Q: What surface of the target does this binder cover?

A: The target is a DUF465 domain-containing protein, and the binder, an antibody Fv, covers a mostly helical face rich in arginine, lysine and leucine. All structures and binding changes here are computed predictions, not laboratory measurements.

Q: The target sequence is: MDTTSPSDIALKLAELRQQHRALDERIAQLAANAGDELEAKRLKRRKLQLKDCIARLESLLIPDEPA

The starting Fv is: VH: QVQLQQSGPRLVRPSQTLSLTCAISGDSTWDEFTYDSWIRQSPSRGLEWLGRTWYIFVPFDDYAVSVKSRITVNPDTSRNQFTLQLNSVTPEDTALYYCARDDNGDGSVFEPLGYWGQGTLVTVSS VL: QSALTQPASVSGSPGQSITISCTGTSSDDGGMDFVSWYQQHPDKAPKVLLYEVSKRESGVSSRFSGSKSGNTASLTISGLQAEDQADYHCSSEGSSDYDVFGGGTKLTVL

How are residues named?

A: Binder residues are marked heavy or light, and unmarked ones belong to the target. Numbering runs sequentially along each chain, not by an antibody scheme. Each round is compared with the template, the best design so far.

Q: Round 1 is heavy Y35Q/W54S/Y55H/I56L. Heavy Y35 grazes Q49, heavy W54 grazes C53, heavy I56 lies against K12 and C53, and heavy Y55 has no stable contact. Is predicted binding better, worse or the same?

A: Worse. No reliable pose emerges, so contacts cannot show which mutation is responsible.

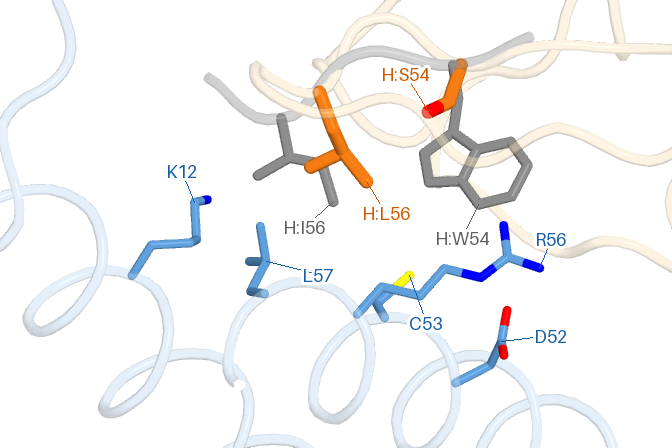
Heavy I56L/W54S overlaid on the earlier pose near K12, C53 and R56, with old side chains gray, new ones orange and target residues blue. Dashes in these pictures mark polar contacts in a single prediction; the text counts only contacts that most of the models share.

Q: Round 2 is heavy F33G/V58R/F60E/F110Y, whose original residues rest on R46, L60, R56 and R45 respectively. Is complex formation favored or disfavored?

A: Strongly disfavored in the prediction, with no dependable pose. Replacing three hydrophobic contacts with glycine and two charges may remove too much packing.

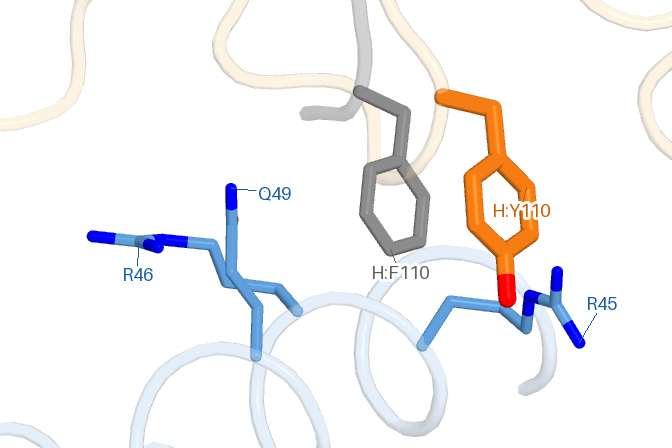
Heavy F110Y overlaid on the earlier pose beside R45, R46 and Q49.

Q: Round 3, heavy Y35I/F60W, changes the rings by Q49 and R56. Is it expected to keep, gain or lose binding?

A: Likely to lose binding. The pose is again too uncertain to explain why, and the starting design remains the template.

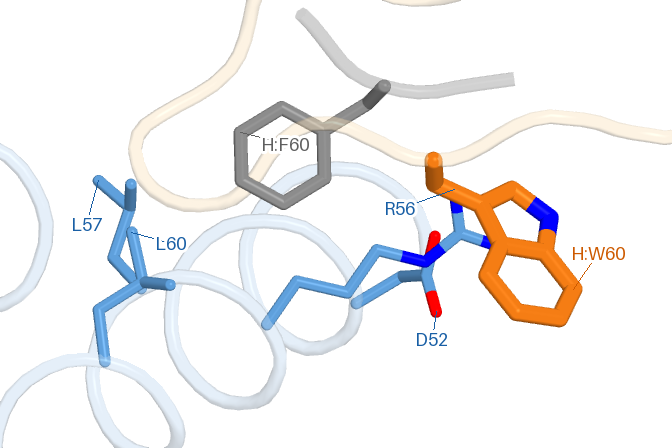
Heavy F60W overlaid on the earlier pose near D52, R56, L57 and L60.

Q: Round 4 is heavy I56V/F57V in CDR-H2. The isoleucine meets K12 and C53, and the phenylalanine covers T4, D8, I9 and K12. Is this predicted to be the better binder?

A: Yes, predicted better, and it becomes the template. The valines keep those contacts except D8, and the pose shifts. Backbone hydrogen bonds link heavy V57 to T4 and heavy D61 to R56, while heavy V58 reaches T4. Smaller side chains may let the loop settle closer.

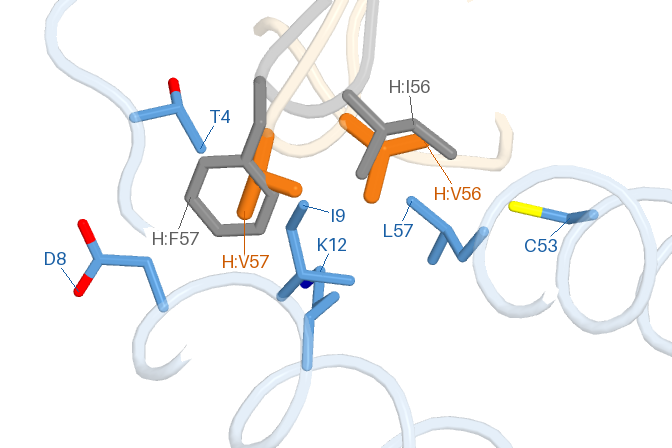
Heavy I56V/F57V with T4, D8, I9, K12 and C53.

Q: Round 5 is heavy V58I/P59Q. The valine touches T4 and L60, while the proline has no regular partner. What's the verdict?

A: Unfavorable, with weaker predicted binding. Heavy I58 adds L57 and heavy Q59 engages nothing steadily, so contacts do not explain the loss. Removing proline might loosen the loop.

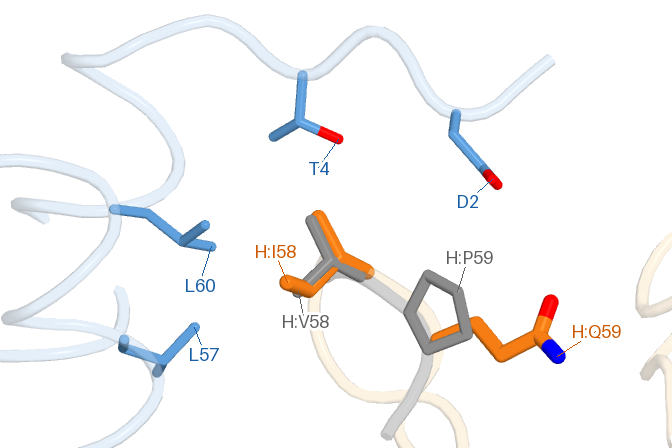
Heavy V58I/P59Q with T4, L57 and L60.

Q: Round 6 pairs heavy F60Y with light E52Y. The phenylalanine sits against R56 and L57, and the glutamate forms a salt bridge with R42. Does the binder attach better than before?

A: No, it is modelled to attach about as before, so the template stays. Heavy Y60 contacts C53 and R56 and hydrogen-bonds to the C53 backbone. Light Y52 rests on R42 without the salt bridge, and CDR-H2 loses contacts with T4. Gains and losses may cancel.

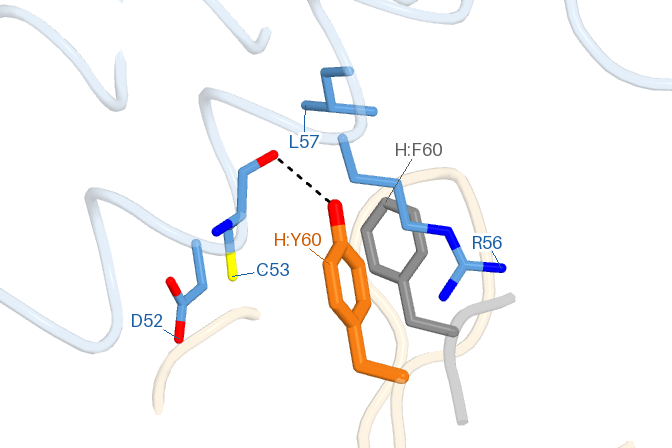
Heavy F60Y with D52, C53, R56 and L57.

Q: Round 7 is light G30V/K55T. The glycine in CDR-L1 has no lasting contact, and the lysine in CDR-L2 lies near R42. Is binding better, worse or the same?

A: Predicted better, and both mutations carry forward. Light V30 still has no partner, light T55 only brushes R42, and heavy F110 regains its packing against R45. Relief of repulsion between two positive charges is a plausible reason, though neither mutation appears alone.

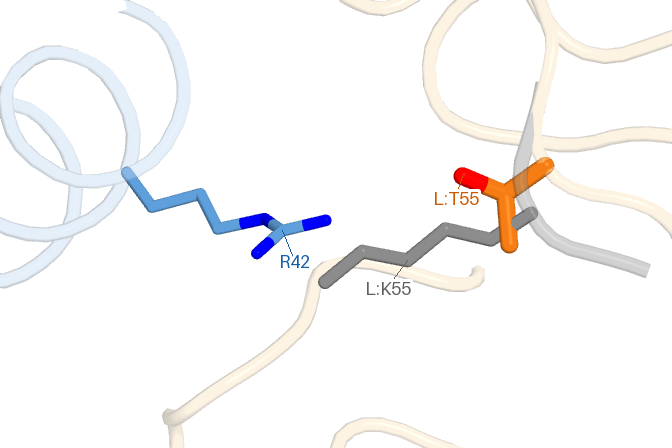
Light K55T beside R42.

Q: Round 8 combines heavy G107Y/E111N/L113F in CDR-H3 with light D97R in CDR-L3. Heavy G107 skims R46, and the others make no consistent contact. Is complex formation favored or disfavored?

A: Favored in the prediction, making this the template. Light R97 forms a salt bridge with D52, and heavy Y107 a backbone hydrogen bond with R46; the other two remain unengaged. Heavy F33 spreads onto Q49 and L50. Heavy E32 reaches L50 and leaves both its K12 salt bridge and the like-charged E15. Matching the acidic D52 may help, but the credit belongs to the set.

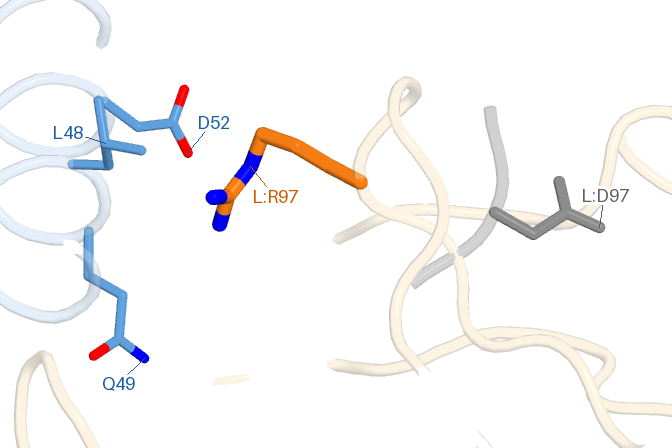
Light D97R near L48, Q49 and D52, with the old binder overlaid on the new pose.

Q: Round 9 is heavy F33Y/Y35L/D61S/Y107V. The phenylalanine lies across R46, Q49 and L50, heavy Y35 now hydrogen-bonds to Q49, and the other two make backbone bonds with R56 and R46. Is it expected to keep, gain or lose binding?

A: Likely to lose binding. Heavy Y33 bonds to Q19 but leaves Q49 and L50, and heavy L35 hardly reaches Q49. Heavy S61 keeps its bond, while heavy V107 merely leans on R46. A looser hold around Q49 may be the cost.

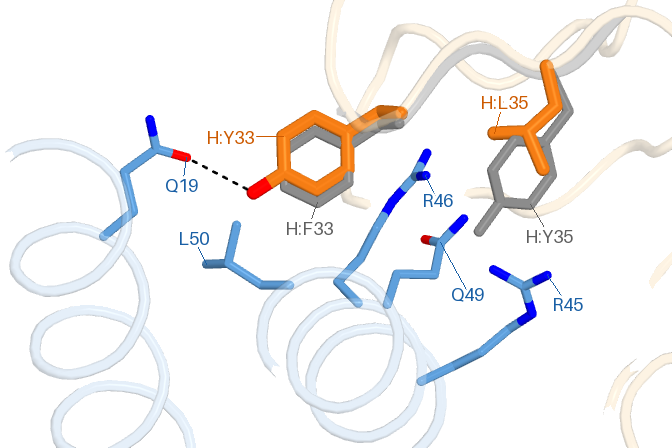
Heavy F33Y/Y35L with Q19, R46, Q49 and L50.

Q: Round 10 is heavy W30S/S108G. The tryptophan has no settled contact, and the serine makes a backbone hydrogen bond with R42. Is this predicted to be the better binder?

A: No, predicted comparable, and it is not kept. Heavy S30 stays unengaged, and heavy G108 just grazes R42 and R46. Contacts gained elsewhere, including the salt bridge from heavy E32 to K12, may offset the lost bond.

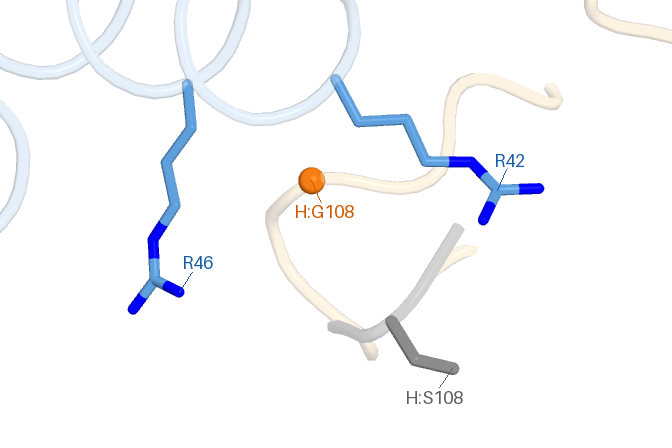
Heavy S108G near R42 and R46, with the old binder overlaid on the new pose.

Q: Round 11, heavy F33W/P112G, changes the CDR-H1 ring on R46, Q49 and L50, plus a CDR-H3 proline with no firm contact. What's the verdict?

A: Unfavorable, with much weaker predicted binding. Heavy W33 keeps the same partners and heavy G112 has none, but heavy E32 loses L50, heavy F60 loses C53, and heavy S108 loses its bond to R42. The larger ring may displace its neighbors, and glycine may slacken the loop.

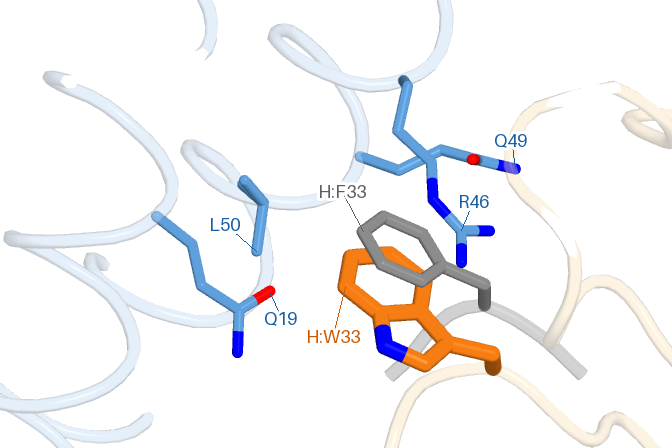
Heavy F33W with Q19, R46, Q49 and L50.

Q: Round 12, heavy F33W/S108G, changes that same ring and the serine bonded to R42. Does the binder attach better than before?

A: No, it is predicted to attach less well. Both positions keep their contacts, but heavy E32 again loses L50, and heavy Y35 packs less against Q49. Since heavy S108G seems tolerated in round 10, tryptophan's bulk is the likelier cause.

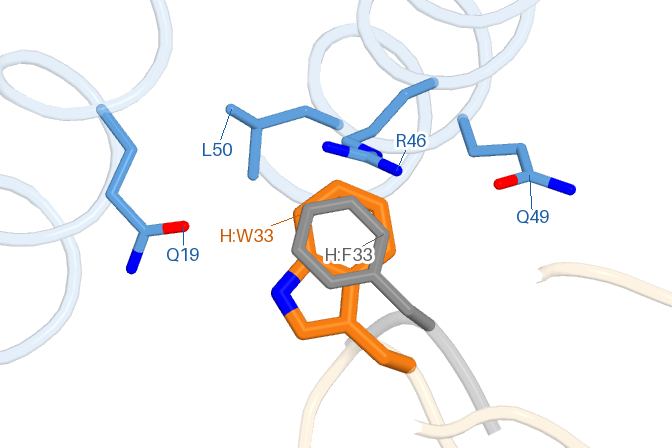
Heavy F33W among Q19, R46, Q49 and L50.

Q: Round 13 is heavy W54F/N104E. The tryptophan now presses against C53 and R56, and the asparagine has no stable partner. Is binding better, worse or the same?

A: Predicted far worse. Heavy F54 scarcely reaches either residue, heavy E104 finds no partner, and heavy F33 slips off Q49 and L50. The smaller ring may underfill its site, although the added charge could also matter.

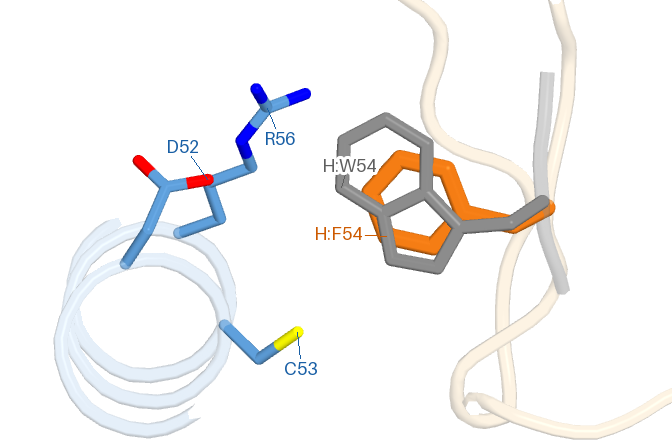
Heavy W54F with D52, C53 and R56.

Q: Round 14 is heavy F33A/F110V. The first ring covers R46, Q49 and L50, and the second lies on R45. Is complex formation favored or disfavored?

A: Computed to be strongly disfavored. Heavy V110 still meets R45, but heavy A33 only brushes R46, and heavy Y35 loses its hydrogen bond to Q49. Alanine probably leaves a gap against the helix.

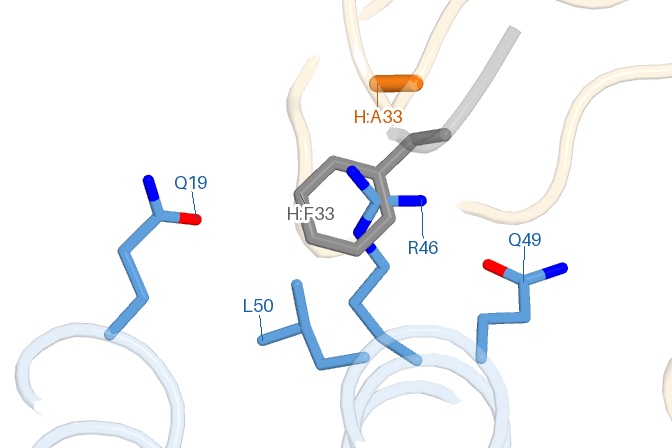
Heavy F33A with Q19, R46, Q49 and L50.

Q: Round 15 is heavy Y35H/V56W. The tyrosine rests on Q49 and bonds to it, and the valine touches K12. Is it expected to keep, gain or lose binding?

A: Likely to lose a great deal. Heavy H35 makes only faint contact with Q49, heavy W56 moves to L16, and heavy W54 loses R56. Histidine may be too short, and the new tryptophan too bulky.

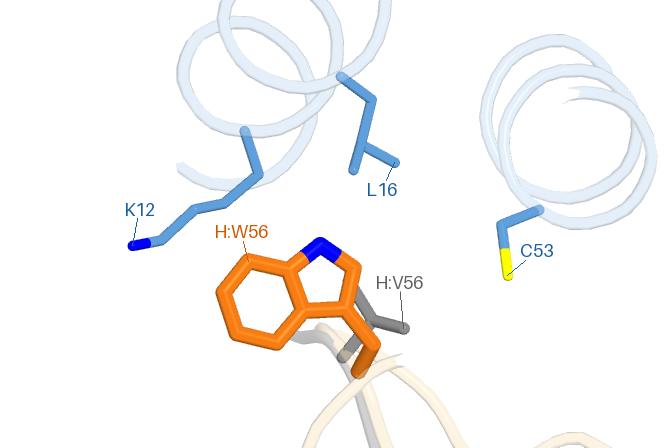
Heavy V56W with K12, L16 and C53.

Q: Which design is best overall?

A: The round 8 design, carrying heavy I56V/F57V/G107Y/E111N/L113F and light G30V/K55T/D97R. It is predicted to bind far better than the start, with moderate confidence in its interface.

Its sequence is: VH: QVQLQQSGPRLVRPSQTLSLTCAISGDSTWDEFTYDSWIRQSPSRGLEWLGRTWYVVVPFDDYAVSVKSRITVNPDTSRNQFTLQLNSVTPEDTALYYCARDDNGDYSVFNPFGYWGQGTLVTVSS VL: QSALTQPASVSGSPGQSITISCTGTSSDDVGMDFVSWYQQHPDKAPKVLLYEVSTRESGVSSRFSGSKSGNTASLTISGLQAEDQADYHCSSEGSSRYDVFGGGTKLTVL

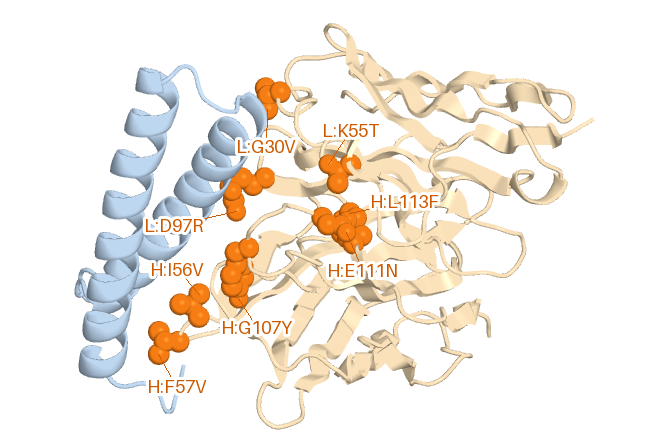
The whole final complex, with the target pale blue, the binder pale orange and side chains that differ from the start as orange spheres.

Q: What does this target want from a binder?

A: The predictions favor fitted aromatic rings along the helix from R45 to L57: heavy F110 on R45, heavy F33 on R46, Q49 and L50, heavy Y35 bonded to Q49, and heavy W54 and heavy F60 on C53 and R56. Near K12, they favor compact valines at heavy 56 and 57.

They also favor complementary charges: light D33, light E52, light E93 and heavy D62 face K41, R42, R45 and R56 respectively, light R97 faces D52, and neutral light T55 sits by R42.

Because mutations come in groups, advice on single positions is inference. Still, the predictions argue against replacing heavy F33 or heavy Y35, shrinking heavy W54, putting a large ring at heavy 56, or placing positive charge beside R42, and they suggest caution in removing the heavy-chain loop prolines.